# Side-chain replacements in a nanobody modelled against CbpM

The target was the chaperone modulatory protein CbpM from Saezia sanguinis: MNKTTVSATLISTTDPVNADDLAHLCGVQRDWVIRVVEVGILQPMQNTDISQWQFVSQDIARALEARRLEHLLNTNLDAVAMLMELSQEIRRLKSLLQTHGLPY

The starting nanobody (VHH), numbered sequentially along its chain, was: QVQLAETGGGLVQPGGARTLSCAASESDLSSYLVGWYRQAPGKPRELVAEISPKGKALYGDSLKGRFTISRDNAANTVNLQMNNLAPEDTALYYCNAATLEALEVDQYWGQGTQVTVSS

The two are predicted to dock like this:
Amino acid sequence: MNKTTVSATLISTTDPVNADDLAHLCGVQRDWVIRVVEVGILQPMQNTDISQWQFVSQDIARALEARRLEHLLNTNLDAVAMLMELSQEIRRLKSLLQTHGLPY
Amino acid sequence: QVQLAETGGGLVQPGGARTLSCAASESDLSSYLVGWYRQAPGKPRELVAEISPKGKALYGDSLKGRFTISRDNAANTVNLQMNNLAPEDTALYYCNAATLEALEVDQYWGQGTQVTVSS
């Protein structure tokens, strides 16, 4: 079983992509990209007009996760944003426990 | 741990149809987000279709109208009906099952089944 192997091979780019490219890569509409920025799931490299937004590979991976969580849970992006923040905090705390040799 | 098995691949004539099946032997798929992905040689793996535990389907842009994903919880399978197949649909098709455990997404992949549409 390989939990993460395909994700690493699905999205790989060294250059930033624009909002339309991100939507295409994630299988979503441009309006959806606007919403994930609005709720704080993504923050584009330029905080200006949407036509100038740029996203890196980390952003693509995070957008894919958000889309899948939205679909899996049949919920809204505000709830997904909260879930993703909590999930990230759990990962951080687990890493801290590992650094100190503590079980979790 | 989820073990996924894809069946239904093979050689198909242009314009033909195929149904792929994804089955799990050790886990109940009813609570999983289950999807079909495909990968042609030299290309990244792309979403074909995905179905939520509640039965809501999502499709890749170029595949709308030709492909249908469905869930059969009694048989513990997720099926992909593919119609009007073209050489561009030739790829290795993978099943993916995802769930949320302790606020982390866990996902599992099958080995894939080859669909080849003759040119």

All structures and outcomes described here were computed, and no affinity was measured.

## 1. Variant S52T/T99I/Q107Y

In the starting binder, Ser52 (CDR2) lay against target His71. In CDR3, Thr99 grazed target Leu72, and Gln107 hydrogen-bonded to target Arg68 and the Lys3 backbone. The three replacements were predicted to destabilize the complex, so the starting design remained the current lead.

Thr52 kept its contact, Ile99 had no lasting partner, and Tyr107 rested against Arg68 without either hydrogen bond. Losing those bonds may have outweighed new ones from binder Tyr37 and Lys56 to target Arg68 and Asn74, respectively.

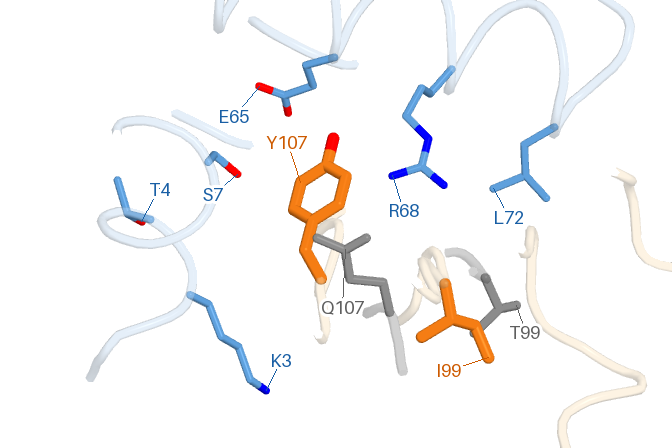
Q107Y and T99I near target Lys3, Arg68 and Leu72, with old side chains gray, new ones orange and target residues blue. In every panel, a dashed line is a polar contact in that particular model; the description keeps to bonds found in a majority of the models.

## 2. Variant P53W/N96D/A98E

Binder Pro53 sat against target Leu72, Asn96 hydrogen-bonded to target Arg68, and Ala98 lightly touched both. Predicted affinity fell sharply, and the variant was dropped.

No reliable binding arrangement emerged. Although acidic side chains might seem suited to Arg68, burying them is costly, and tryptophan is much bulkier than proline. The individual effects could not be separated.

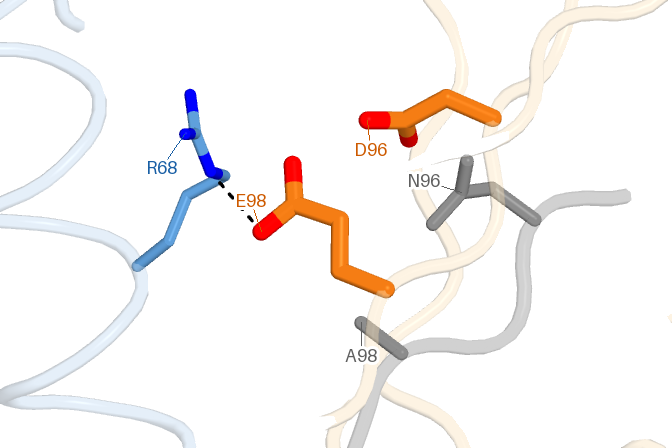
A98E and N96D beside target Arg68.

## 3. Variant V105I

Val105, in the binder's CDR3, contacted target Leu69. The isoleucine variant was expected to be a stronger binder and became the current lead.

Ile105 retained Leu69 and also reached target Glu65. Binder Leu103 added contacts with target Leu86 and Ser87, while binder Glu104 switched its salt bridge from target Lys94 to Arg91. The extra carbon plausibly improved the fit of this stretch of the loop.

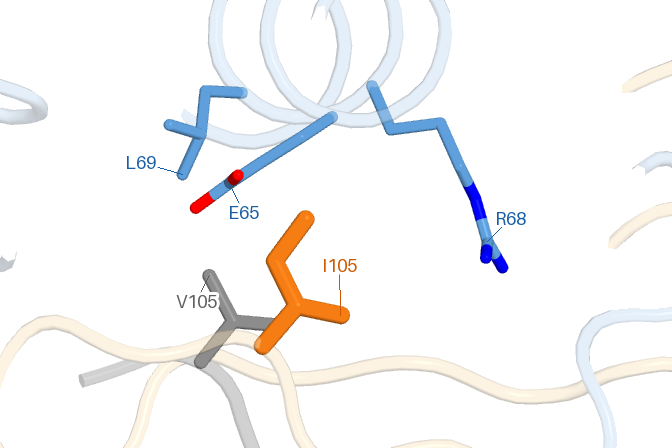
V105I with target Glu65, Arg68 and Leu69.

## 4. Variant P53Y

This replacement put tyrosine in place of the CDR2 proline that rested on target Leu72. It was predicted to destabilize the complex and was not kept.

Tyr53 only brushed Leu72. Binder Leu100 gained contact with that residue, but binder Leu103 lost target Leu86 and Ser87. The compact proline ring probably fitted this spot better than a large aromatic group.

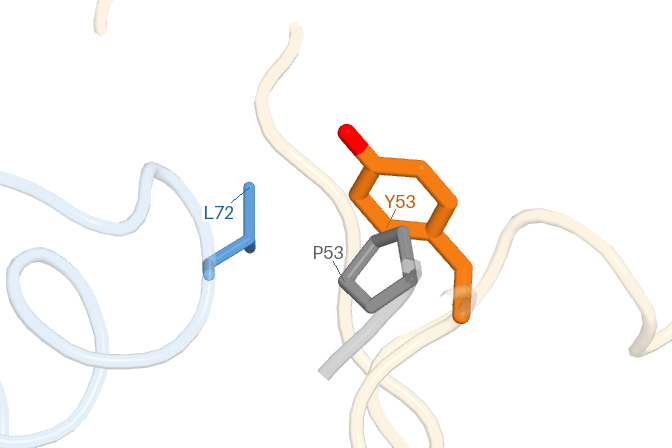
P53Y next to target Leu72.

## 5. Variant S31R/S52N/A98W

Binder Ser31 (CDR1) grazed target Leu72, Ser52 lay against target His71, and Ala98 made slight contact with target Arg68 and Leu72. Predicted affinity rose, and all three replacements entered the current lead.

Trp98 spread across target Glu65, Arg68, Leu69 and Leu72. Asn52 contacted His71 and Leu72 and hydrogen-bonded to the His71 backbone, while Arg31 stayed peripheral. The binder shifted, regaining the salt bridge to target Lys94 but losing hydrogen bonds from its Asp61 and Asn96. Both the broad indole ring and the new backbone bond could have helped, although neither was tested alone.

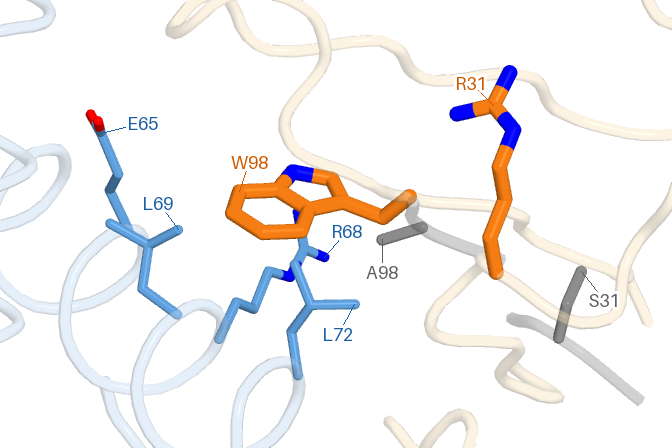
A98W and S31R with target Glu65, Arg68, Leu69 and Leu72.

## 6. Variant L33F

Leu33, in the binder's CDR1, nestled among target Arg68, His71 and Leu72. With phenylalanine there, the nanobody was expected to be a much weaker binder, and leucine was retained.

The variant could not be placed on the target with any certainty. Since both side chains are hydrophobic, the likely problem was shape, with a rigid ring too large for the space.

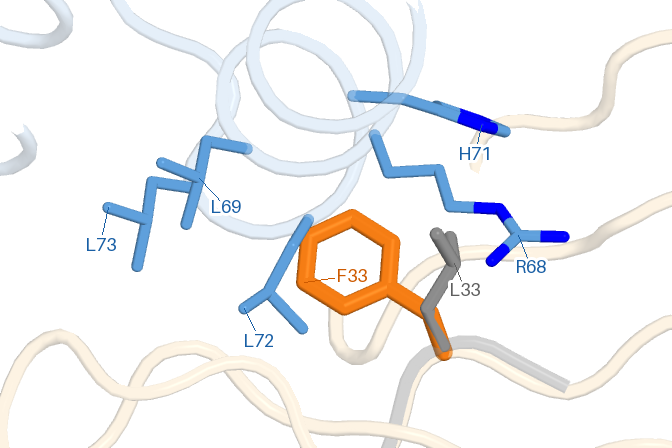
L33F, overlaid on the earlier design's pose, among target Arg68, His71 and Leu72.

## 7. Variant Y32F/L33M

Binder Tyr32 was at the edge of target Leu72, while Leu33 contacted target Arg68, His71 and Leu72. The pair was predicted to destabilize the complex severely, and the current lead stood.

Phe32 made no persistent contact, and Met33 kept His71 and Leu72 but lost Arg68. As the binder moved, its Tyr37 also lost a hydrogen bond to Arg68. Flexible, unbranched methionine may have filled the site less well than leucine, though the change at position 32 could have contributed.

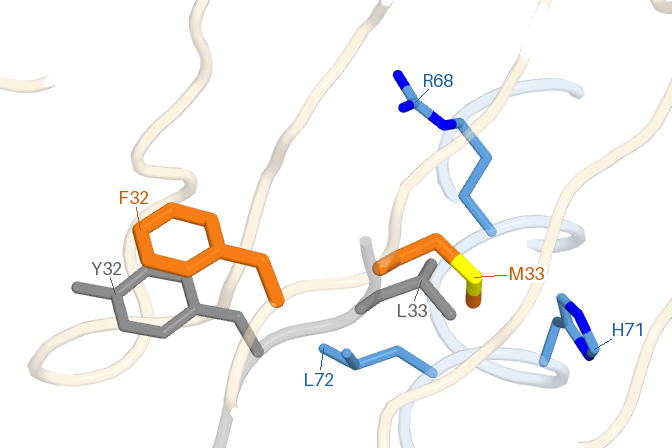
L33M and Y32F with target Arg68, His71 and Leu72.

## 8. Variant N52F/K56R

In CDR2, Asn52 and Lys56 both formed hydrogen bonds with target His71, each involving backbone atoms. Asn52 also touched target Leu72, and Lys56 bonded to target Asn74. A large fall in predicted affinity followed, and neither replacement was adopted.

No dependable pose was found. Phenylalanine lacks asparagine's hydrogen-bonding amide and may have crowded the site, but a contribution from Arg56 could not be excluded.

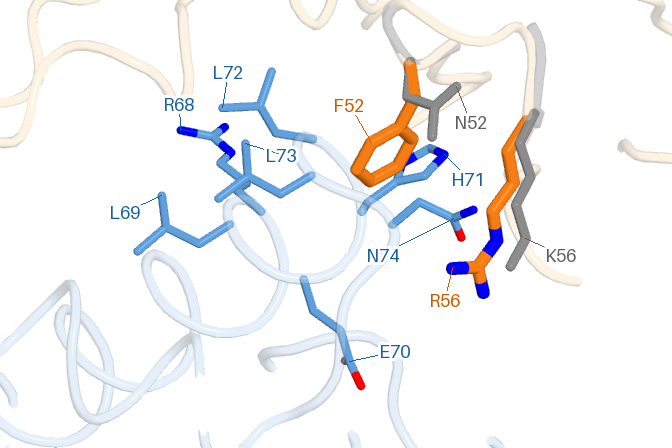
N52F and K56R, overlaid on the earlier design's pose, near target His71, Leu72 and Asn74.

## 9. Variant L33S/L58N

Two binder leucines were made polar: Leu33, which contacted target Arg68, His71 and Leu72, and Leu58, which skimmed target Arg67 and His71. The variant was expected to be a far weaker binder and was set aside.

Ser33 hydrogen-bonded to His71, and Asn58 touched it only lightly. In the shifted complex, binder Trp98 and Leu100 both lost target Leu69. One hydrogen bond apparently could not make up for the missing nonpolar surface.

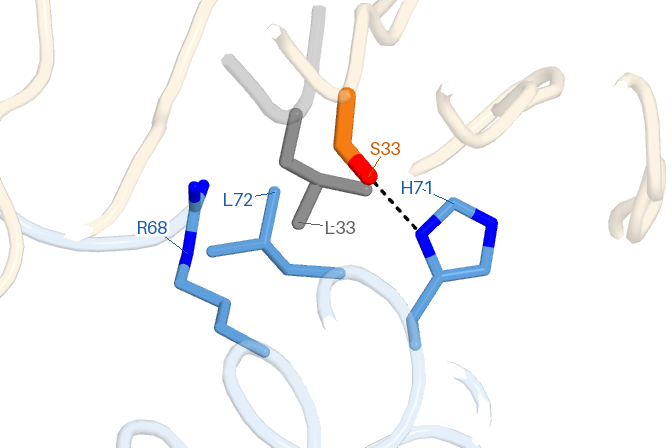
L33S with target Arg68, His71 and Leu72.

## 10. Variant A57L/I105S

Binder Ala57 (CDR2) had marginal contact with target His71, and Ile105 now lay against target Glu65. Predicted affinity was essentially unchanged, so the current lead was kept.

Leu57 remained marginal, and Ser105 had no steady partner. The binder repositioned, bringing its Lys56 against His71 and restoring the hydrogen bond from its Asn96 to target Arg68. These gains may have offset the loss, and isoleucine at 105 seemed dispensable in this background.

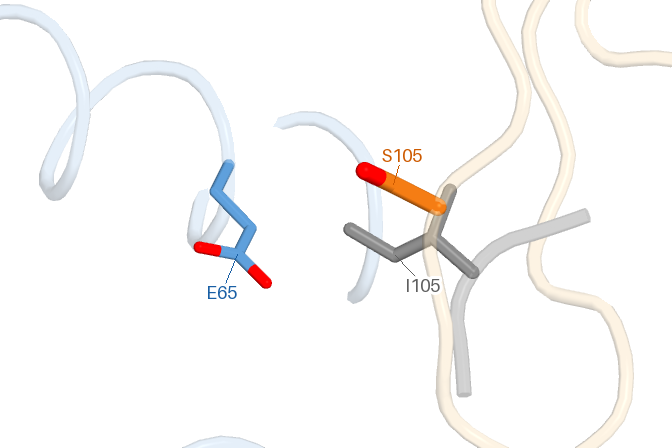
I105S near target Glu65.

## 11. Variant L103R

Leu103, in CDR3, lay along target Leu86, Ser87 and Ile90 and hydrogen-bonded to Ser87 through its backbone. Arginine here was predicted to destabilize the complex and was not carried forward.

Arg103 retained only a glancing contact with Ile90. The pose changed, and binder Glu104 lost its salt bridge to target Lys94. A positive charge was probably ill suited to a largely nonpolar patch close to target Arg91 and Lys94.

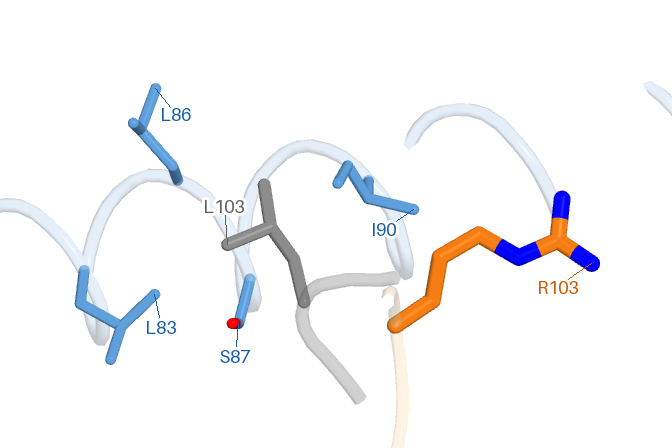
L103R with target Leu83, Leu86, Ser87 and Ile90.

## 12. Variant Y32K/L33R

Basic residues replaced binder Tyr32, which grazed target Leu72, and Leu33, which sat among target Arg68, His71 and Leu72. Predicted affinity dropped steeply, leaving the current lead in place.

Modelling gave no trustworthy complex. Arginine at 33 would bring extra length and a like charge next to Arg68, a plausible cause that was not separated from the effect of Lys32.

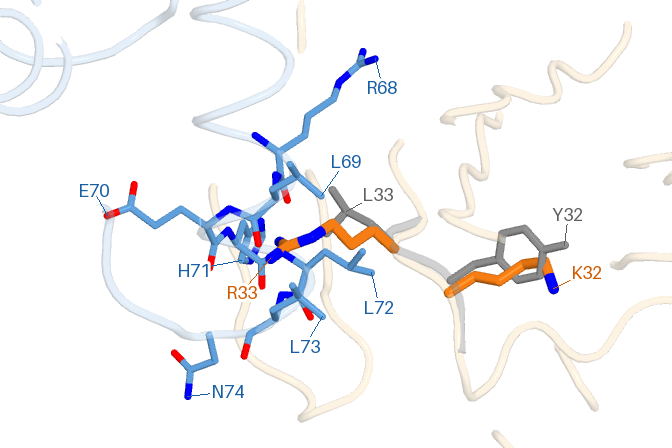
L33R and Y32K, overlaid on the earlier design's pose, near target Arg68, His71 and Leu72.

## 13. Variant Y32P

Binder Tyr32, with its slight contact to target Leu72, was replaced on its own. The proline variant was expected to bind about as well as the current lead and did not displace it.

Despite a shift in pose, Pro32 touched Leu72 just as lightly. This tolerance suggested that position 33 was the main source of the losses when both residues were changed together.

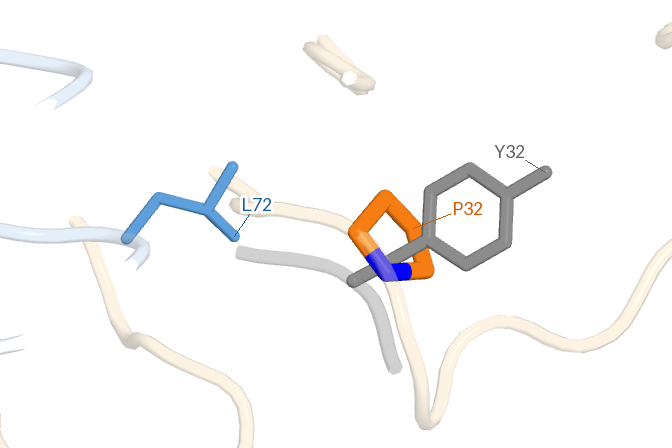
Y32P beside target Leu72.

## 14. Variant L103K

Lysine replaced binder Leu103, which contacted target Leu86, Ser87 and Ile90. It was predicted to destabilize the complex greatly, and leucine stayed.

The binder moved, and Lys103 merely brushed Ile90, without the backbone hydrogen bond to Ser87. As with arginine, a charged group seemed a poor match for this patch. The contacts did not explain why lysine fared worse.

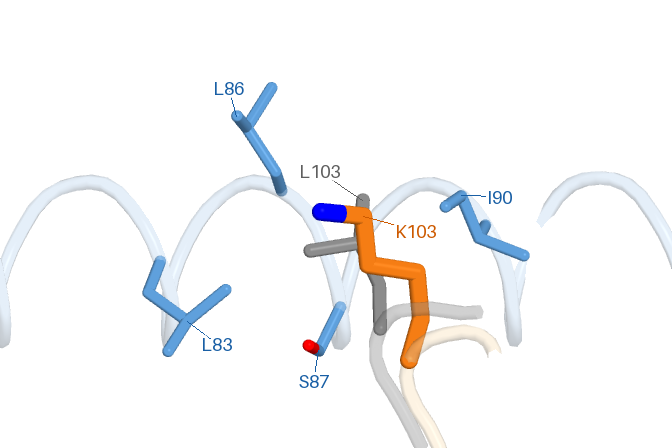
L103K with target Leu83, Leu86, Ser87 and Ile90.

## 15. Variant L33T/A57E/A102F

Binder Leu33 contacted target Arg68, His71 and Leu72, Ala57 grazed His71, and Ala102 (CDR3) had no regular partner. This combination was expected to be a much weaker binder and was discarded.

No convincing pose was obtained. Threonine is shorter and more polar than leucine, and the result matched earlier losses at position 33, although the other two replacements may have shared responsibility.

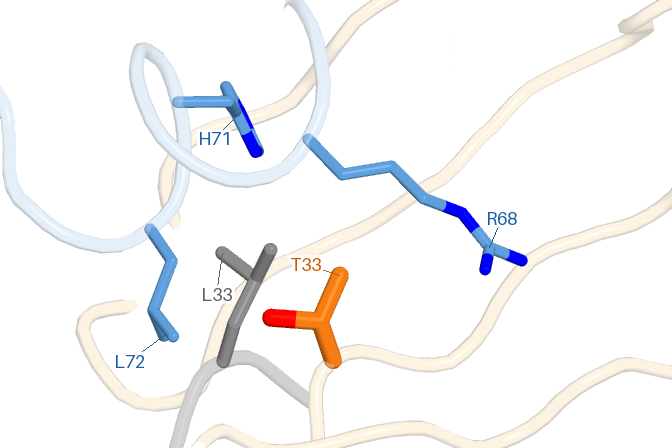
L33T, with target Arg68, His71 and Leu72.

## 16. Variant I105Y/D106E

In CDR3, Ile105 rested against target Glu65, whereas Asp106 had no sustained contact. The replacements were predicted to stabilize the complex, and both passed into the current lead.

Tyr105 contacted target Glu65 and Leu69 and hydrogen-bonded to Glu65, which binder Trp98 no longer touched. Glu106 remained unengaged. Tyrosine, offering a ring for the leucine and a hydroxyl for the carboxylate, was the likelier contributor, though it was not tested alone.

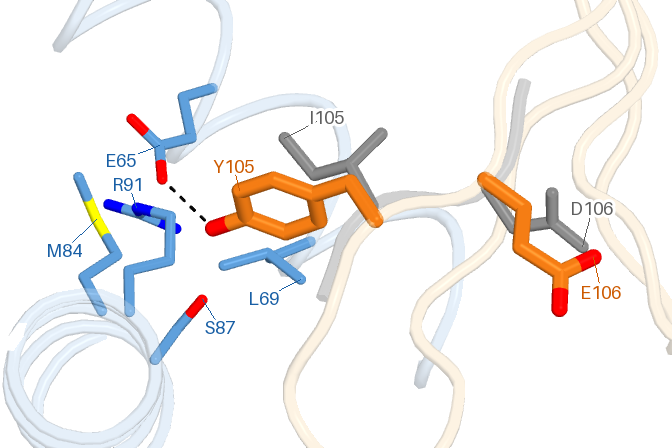
I105Y and D106E with target Glu65, Leu69, Met84, Ser87 and Arg91.

## 17. Variant K56N

Binder Lys56 engaged target His71 through a backbone hydrogen bond. With asparagine in its place, predicted affinity hardly moved, and the current lead was retained.

The backbone bond persisted, and both Asn56 and binder Asn52 gained hydrogen bonds to target Asn74. These may have added little because exposed polar groups bond about as readily to water.

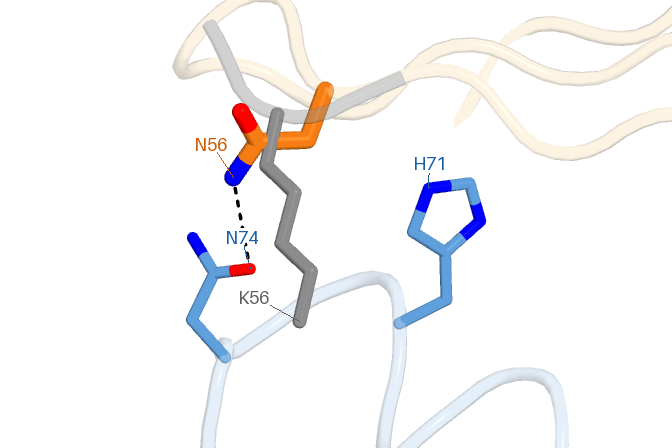
K56N with target His71 and Asn74.

## 18. Variant R31T/W98A/Y105V

Binder Arg31 skimmed target Leu72, Trp98 covered target Arg68, Leu69 and Leu72, and Tyr105 engaged target Glu65 and Leu69. Predicted affinity fell with the three smaller side chains, and they were not adopted.

Thr31 was still peripheral, Ala98 only grazed Arg68 and Leu72, and Val105 kept Leu69 but lost Glu65. Binder Glu104 exchanged target Lys94 for Arg91. The result supported a joint contribution from the two aromatic residues without ranking them.

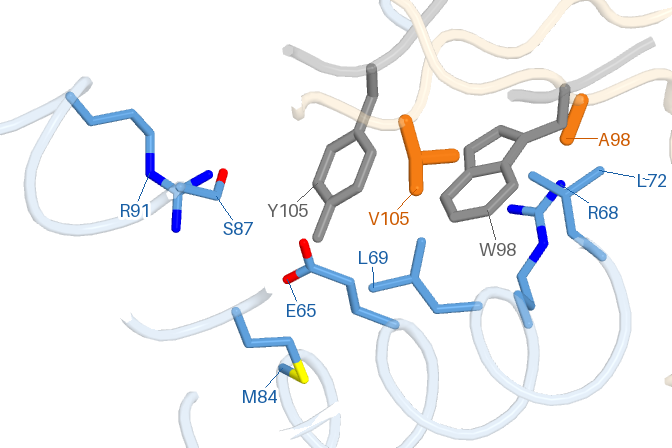
Y105V and W98A with target Glu65, Arg68, Leu69 and Leu72.

## 19. Variant L33F/Q107T

Binder Leu33 lay among target Arg68, His71 and Leu72, and Gln107 hydrogen-bonded to Arg68. The pair was predicted to destabilize the complex markedly and was not retained.

Again, no reliable pose emerged. L33F alone had done the same in an earlier lead, so the effect of Thr107 remained unknown.

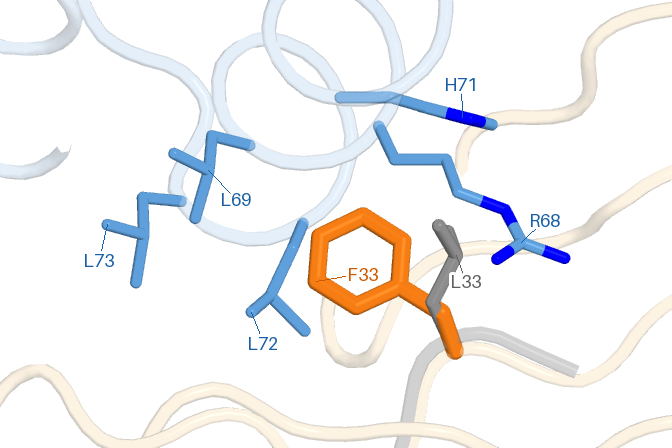
L33F, overlaid on the earlier design's pose, near target Arg68, His71 and Leu72.

## Final design and preferences of the target

The best design was variant 16, which differed from the start by S31R/S52N/A98W/V105Y/D106E: QVQLAETGGGLVQPGGARTLSCAASESDLSRYLVGWYRQAPGKPRELVAEINPKGKALYGDSLKGRFTISRDNAANTVNLQMNNLAPEDTALYYCNAWTLEALEYEQYWGQGTQVTVSS

It was expected to be a much stronger binder than the starting nanobody, although its modelled interface was only moderately certain.

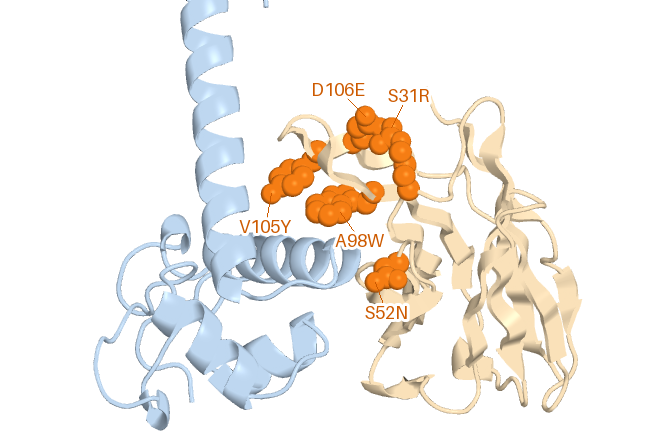
The whole final complex, with the target pale blue, the binder pale orange and side chains that differ from the start shown as orange spheres.

The predictions favored close coverage of the target helix from Glu65 to Leu72. Binder position 33 preferred leucine against target Arg68, His71 and Leu72, and position 53 preferred proline against Leu72. Aromatic bulk was favored in CDR3, with Trp98 over target Arg68, Leu69 and Leu72 and Tyr105 bridging Glu65 and Leu69, though both arrived alongside other replacements. On a second target helix, binder Leu103 supplied a nonpolar side chain for Leu86 and Ile90, and binder Glu104 an acidic partner for Lys94.

Polar contacts surrounded this core. Binder Tyr37, Asn96 and Gln107 hydrogen-bonded to target Arg68, Glu50 paired with target Arg67 and His71, and Asn52 reached the His71 backbone. Binder positions 32 and 56 tolerated the single replacements tried. The predictions argued against large aromatic residues at 53, positive charge at 103 and, most consistently, any of the tested departures from leucine at 33.